Nanobody mutations against a Lactococcus ubiquitin-like domain-containing protein

The target was a ubiquitin-like domain-containing protein from Lactococcus.

Target sequence: MFEITLVMQNDEMDIVIPKKVTFGRLRSLLRSLFLEHGNALPENILLKIQGKTVRLQDSDWLSDFGIGNGEKIEIVIGEGGES

Starting nanobody, numbered sequentially rather than by an antibody scheme: EVQLLESGGGEVQPGGSLRLSCAASGFFFLLADMSWYRQAPGKQREWVSTIKSGGSTEYAESVKGRFTISRDNAKNTLYLQMSSLRAEDTAVYYCAAKQIPRLHGDITITPSPMYWGQGTLVTVKP

Nothing here was measured; every structure and every effect on binding was predicted.

The first design carried F28R, in the binder's CDR1. Predicted affinity for the target worsened. F28 had rested against target residues L6, M8, D11, E12, M13 and F34, while the arginine could not be placed reliably. Despite the two acidic residues, much of that patch is hydrophobic, so trading an aromatic ring for a charge probably sacrificed useful packing. The starting sequence remained the incumbent, meaning the best design so far.

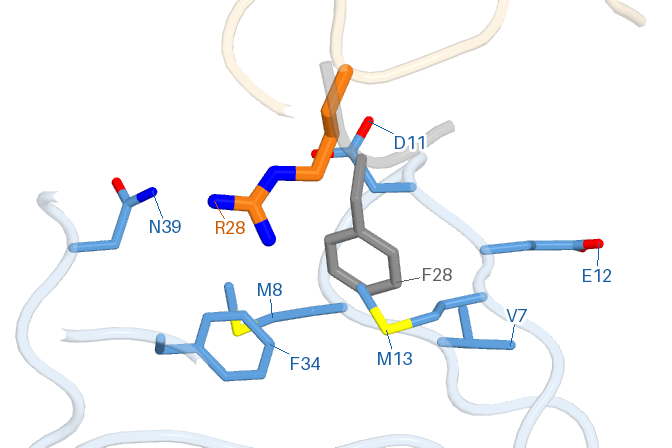
F28R, with the old side chain in gray, the new one in orange and target residues, including M8, M13 and F34, in blue. These views use one predicted model apiece and draw its polar contacts as dashes; the text follows the consensus of the predictions, so the two can differ.

Here's what R102Y, in CDR3, did to this binder: it left predicted affinity about the same. Arginine had hydrogen-bonded to target H37, whereas tyrosine bonded to E36 and leaned on L33 in the same target helix. Binder I109 also lost its contact with target L33. This looked like an even trade, and the mutation was not kept.

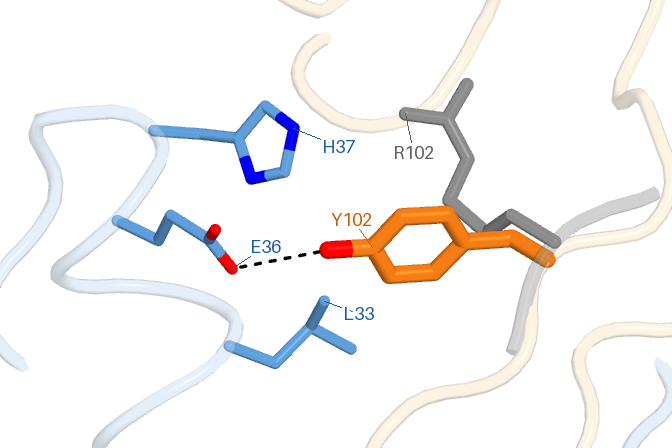
R102Y beside target residues L33, E36 and H37.

With H104F, also in CDR3, modelled engagement with the target stayed roughly steady. Histidine had lain against target S32, L33 and E36, hydrogen-bonding to S32, E36 and the backbone of L33. Phenylalanine gave up those bonds and touched target L29, S32 and L33, while binder I107 gained contacts with target I15, L26 and L29. Extra nonpolar packing may have offset the lost bonds. The incumbent kept H104.

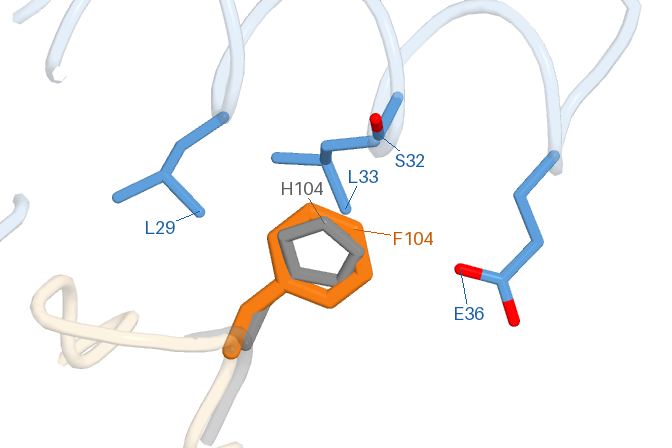
H104F with target residues L29, S32, L33 and E36.

Computed binding strength for the CDR3 variant I107S was lower than for the incumbent. Isoleucine had sat against I17 on a target strand, and the serine's position was uncertain. A small polar side chain is presumably a poor partner for that hydrophobic surface, and I107 stayed.

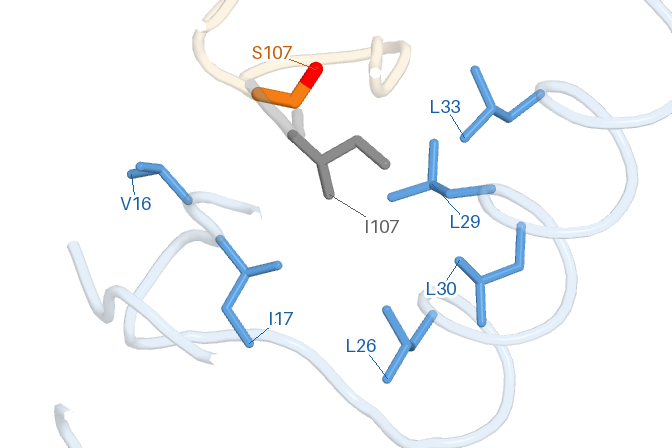
I107S among target residues I17, L26, L29, L30 and L33.

Next came L31G in CDR1. Predicted affinity dropped. Leucine had spanned target M13, on a strand, and H37, on a helix. The glycine variant gave no dependable geometry, but removing the side chain would be expected to lose that bridge and might also loosen the loop. The mutation was discarded.

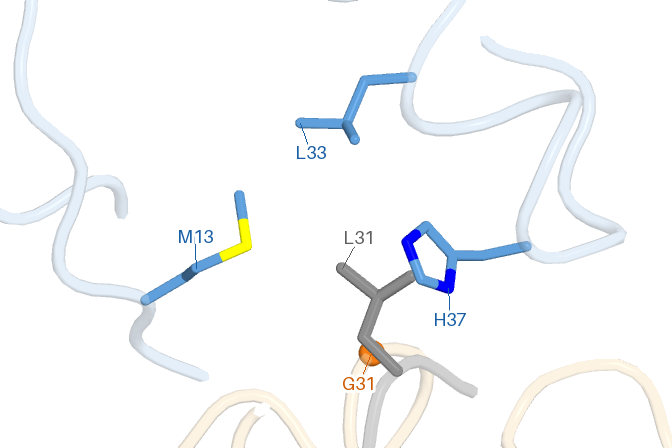
L31G near target residues M13, L33 and H37.

As for the neighboring L30H, it kept predicted affinity essentially unchanged. Leucine had touched only target H37, and histidine reached F34 and N39 as well. Elsewhere, binder H104 picked up target L29 but lost its hydrogen bond to E36, and binder T110 lost a hydrogen bond to the backbone of target D14. Gains and losses may have cancelled, and L30 was retained.

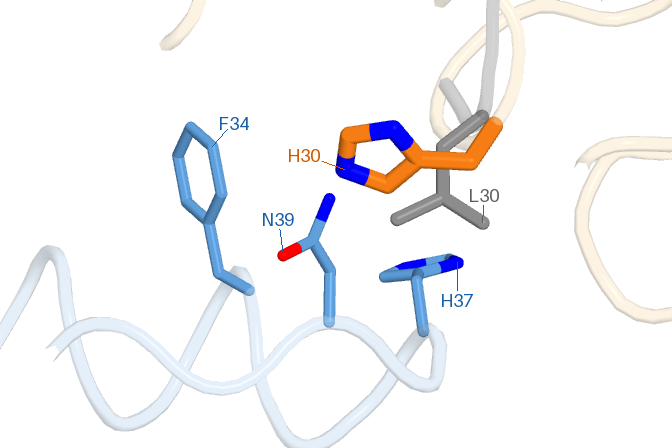
L30H with target residues F34, H37 and N39.

The D106G variant's engagement with the target was predicted to hold steady. This CDR3 aspartate had contacted target P18 and formed a salt bridge with R25, whereas glycine merely grazed target M1, V16, I17 and P18. Binder I107 switched from target I17 to I15, and binder F28 and R102 added packing against target V7 and H37, respectively. The salt bridge apparently contributed little on balance, as is common when charges must shed water to pair up. The incumbent stood.

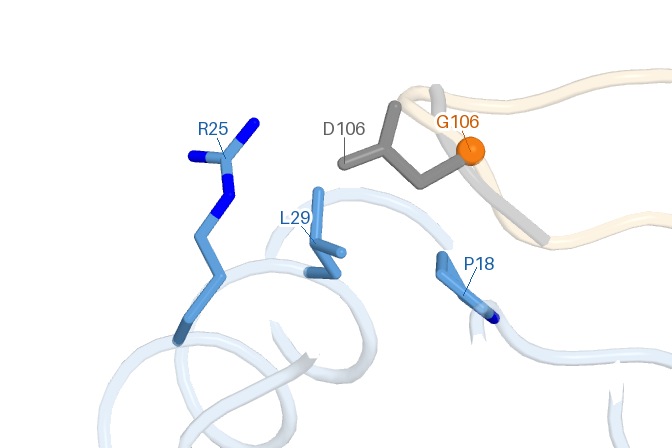
D106G beside target residues P18, R25 and L29.

Predicted binding strength for F27W, in CDR1, was about level with the incumbent. Phenylalanine had only brushed target D11 and E12. Tryptophan settled against target M8, Q9, F34, L41 and I77 and hydrogen-bonded to Q9, with binder F28 and L31 also gaining contacts. However, binder G26 lost its backbone hydrogen bonds to target D11 and E12, and binder L30 came away from target H37. Fitting the larger ring seemed to cost as much as it earned, and it was not adopted.

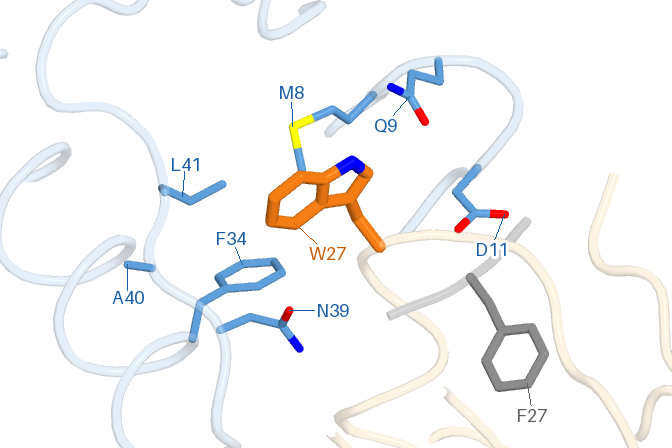
F27W, with the old binder overlaid on the new pose, near target residues M8, Q9, F34 and L41.

The next design carried D106L. Predicted affinity was roughly maintained. Leucine replaced the salt bridge with packing against target P18, R25 and L29. Binder I107 exchanged target I17 for I15, L29 and L30, while binder G26 lost its backbone bond to target E12. A medium-sized hydrophobic residue thus appeared acceptable here without offering a net gain, and the incumbent was unchanged.

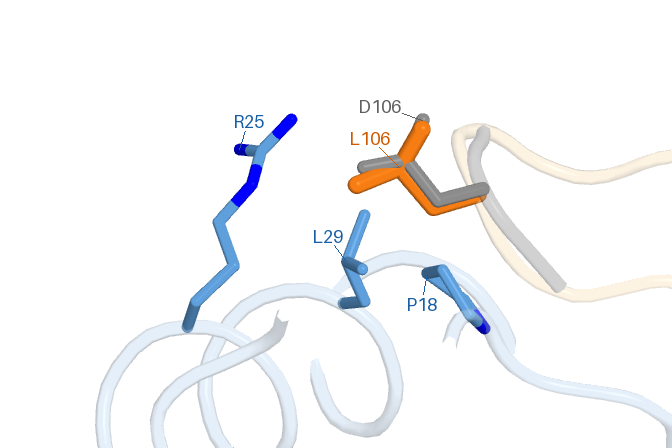
D106L with target residues P18, R25 and L29.

Here's what T108D did in CDR3: it lowered predicted affinity. T108 had made a backbone-to-backbone hydrogen bond with target V16, as paired strands do, and the aspartate had no trustworthy placement. Aspartate favors strand geometry less than threonine and would put a charge beside a nonpolar valine, either of which might explain the loss. It was not carried forward.

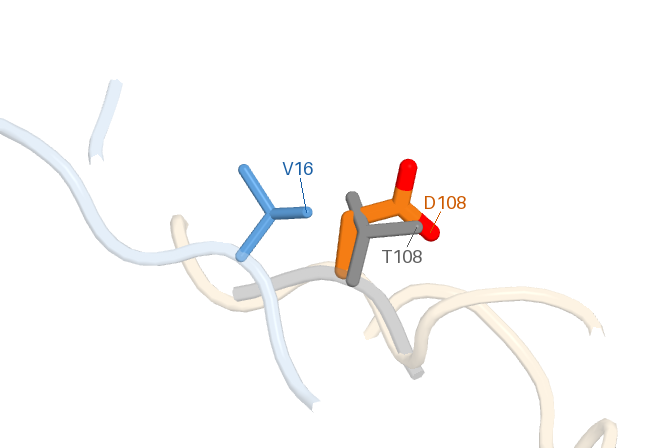
T108D next to target residue V16.

The H104Y variant's modelled engagement with the target faded. Histidine had hydrogen-bonded along the target helix at S32, L33 and E36, and no reliable arrangement emerged for tyrosine. Since phenylalanine had been tolerated, losing the histidine was unlikely to be the whole cause. The added hydroxyl may have lacked room or a bonding partner. H104 stayed.

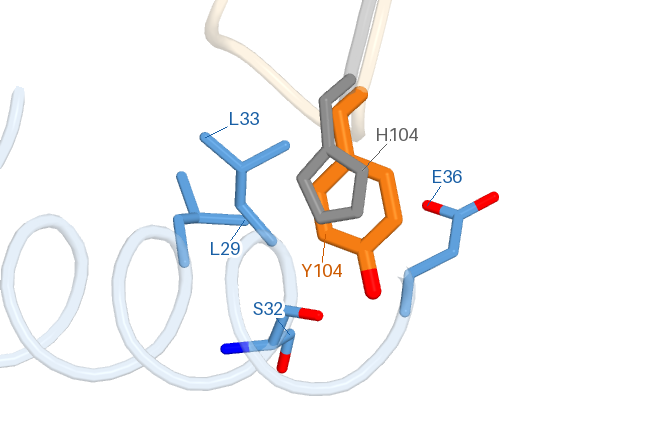
H104Y beside target residues L29, S32, L33 and E36.

Computed binding strength for D106W was higher than for the incumbent. Where aspartate had reached only target P18 and R25, tryptophan covered I17, P18, V21, R25, L26 and L29, stretching from the target's strand across a loop to its helix. Binder H104 and I107 both gained contact with target L29, and I107 moved from target I17 to I15. Given that glycine and leucine had made little difference, the benefit probably came from the broad indole ring covering surface that smaller residues could not. This design became the incumbent.

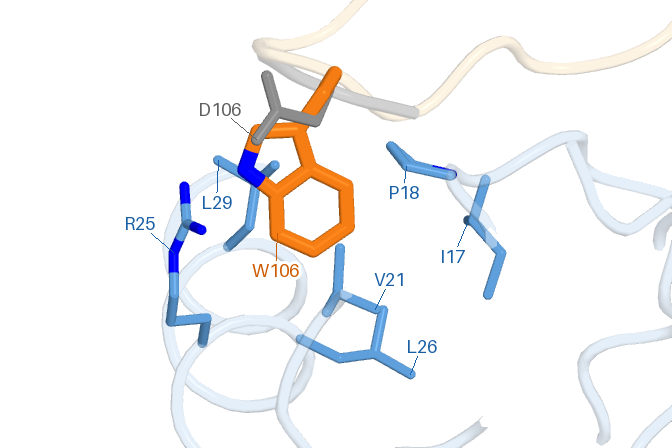
D106W among target residues I17, P18, V21, R25, L26 and L29.

On that background came G26T, in CDR1. Predicted affinity worsened. The glycine backbone had hydrogen-bonded to target D11 and to the backbone of E12. Threonine touched and bonded to D11 but lost the E12 link. New contacts from binder F27 to target M8 and F34, and a backbone bond from binder E1 to target N10, did not make up the difference. Glycine may permit a loop shape that a branched residue resists, and it was retained.

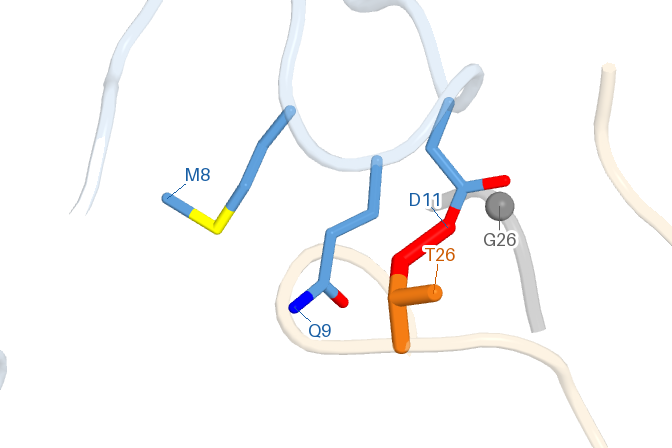
G26T, with the old binder overlaid on the new pose, near target residues M8, Q9 and D11.

Adding R102Y to the D106W incumbent left predicted affinity about where it was. The hydrogen bond to target H37 again gave way to one with E36, and the ring now lay against both L33 and H37. The two ways of meeting the target helix seemed comparable, so R102 remained.

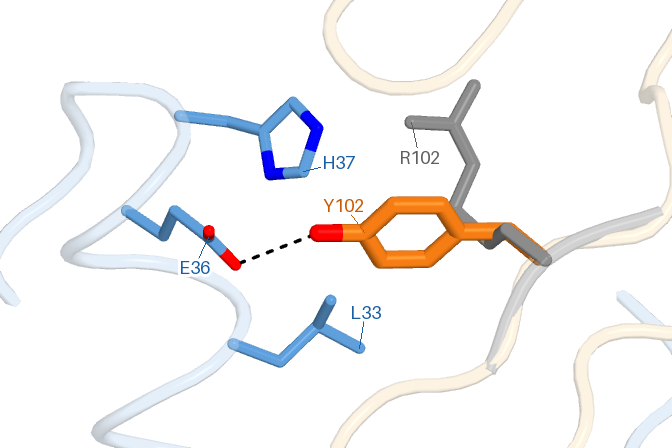
R102Y in the D106W background, with target residues L33, E36 and H37.

The F28L variant's modelled engagement with the target fell far below the incumbent's. Phenylalanine had nestled among target M8, D11, E12, M13 and F34, while the leucine could not be positioned with confidence. With arginine also having lost ground here, the patch seemed to need the size and flat shape of the ring, and hydrophobicity alone was not enough. F28 was kept.

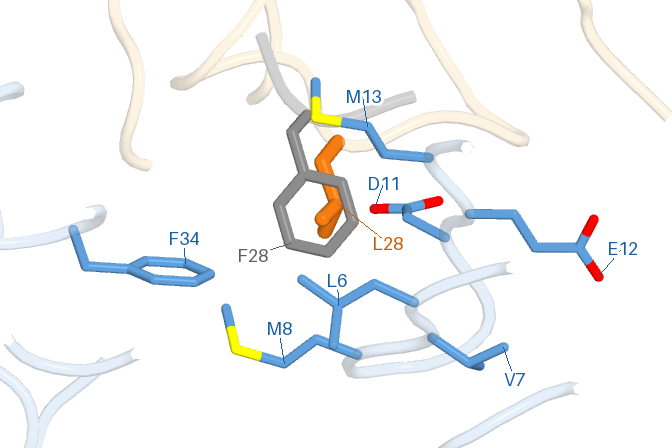
F28L among target residues M8, D11, E12, M13 and F34.

Predicted binding strength for T110K, in CDR3, was higher than for the incumbent. Lysine preserved threonine's backbone-to-backbone hydrogen bond with target D14, added packing against target E3, D14 and V16, and formed a salt bridge with E3. Elsewhere, binder L30 reached target N39, and binder H104 stopped packing against target E36. A long, positively charged side chain plausibly suited this acidic face of the target's strands. T110K joined D106W in the incumbent.

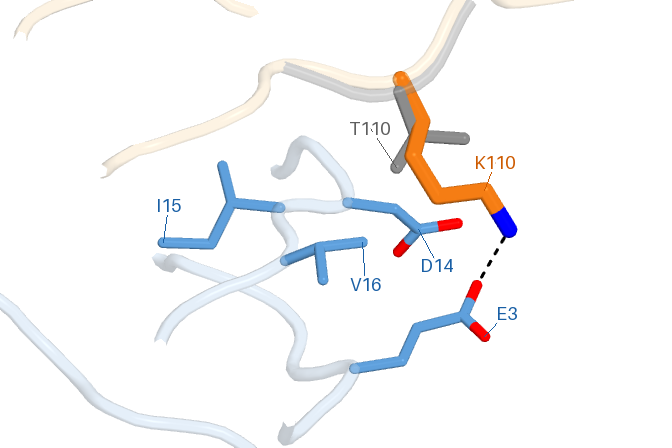
T110K beside target residues E3, D14, I15 and V16.

Next came T108F. Predicted affinity improved. Phenylalanine kept threonine's backbone bond to target V16 and also laid its ring against that valine, while binder I107 regained contact with target I17. Together with the loss from aspartate, this suggested that the position rewards nonpolar cover over V16 on top of strand pairing. The mutation was added to the incumbent.

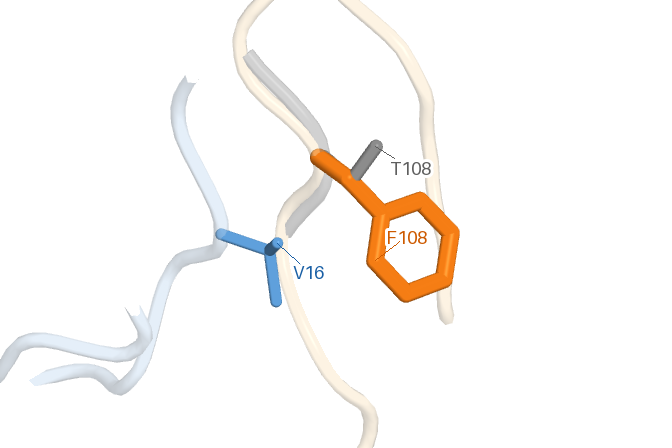
T108F next to target residue V16.

Here's what R102Y did on top of D106W, T108F and T110K: it once more left predicted affinity about the same. Tyrosine replaced arginine's hydrogen bond to target H37 with one to E36 and rested on L33 and H37. The exchange appeared neutral in all three backgrounds, and the incumbent kept its arginine.

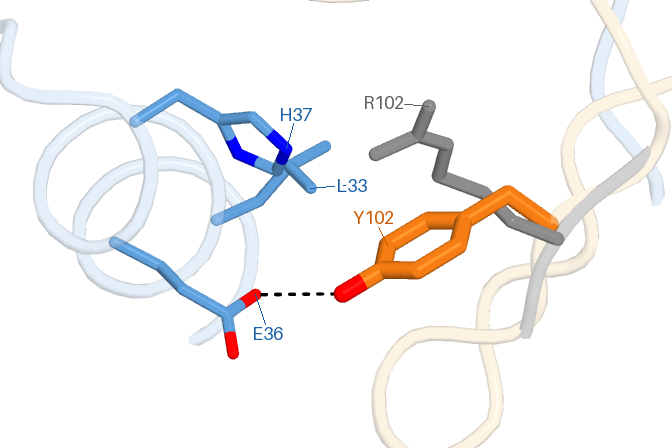
R102Y with target residues L33, E36 and H37.

The best design overall carried D106W, T108F and T110K. Its predicted binding was far better than that of the starting nanobody, and its interface was modelled with confidence.

Final sequence: EVQLLESGGGEVQPGGSLRLSCAASGFFFLLADMSWYRQAPGKQREWVSTIKSGGSTEYAESVKGRFTISRDNAKNTLYLQMSSLRAEDTAVYYCAAKQIPRLHGWIFIKPSPMYWGQGTLVTVKP

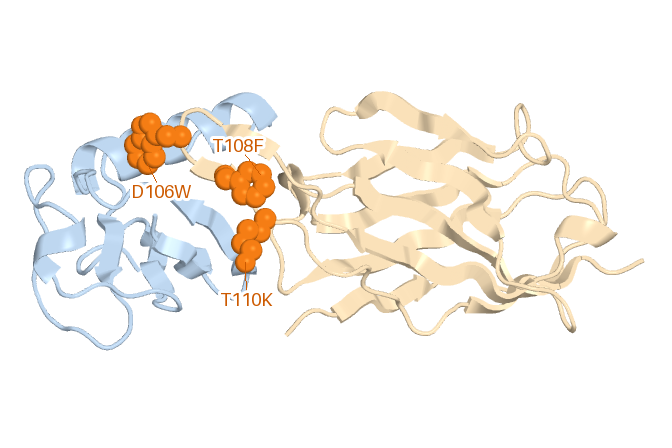
The whole final complex, with the target in pale blue, the binder in pale orange and the changed side chains W106, F108 and K110 as orange spheres.

For this target, the predictions favored a CDR3 that pairs its backbone, at positions 108 and 110, with target V16 and D14 while covering the hydrophobic surface between that strand and the helix. That meant tryptophan at 106, hydrophobic isoleucine at 107, phenylalanine at 108 over target V16, and lysine at 110 reaching target E3. In CDR1, they favored glycine at 26 for its backbone bonds, phenylalanine at 28 against target M8, M13 and F34, and leucine at 31 bridging strand and helix.

The predictions tolerated tryptophan at binder position 27, histidine at 30, tyrosine at 102 and phenylalanine at 104, with no net gain from their new contacts. They argued against threonine at 26, glycine at 31, tyrosine at 104, serine at 107, aspartate at 108 and, above all, giving up the aromatic ring at 28, even for leucine.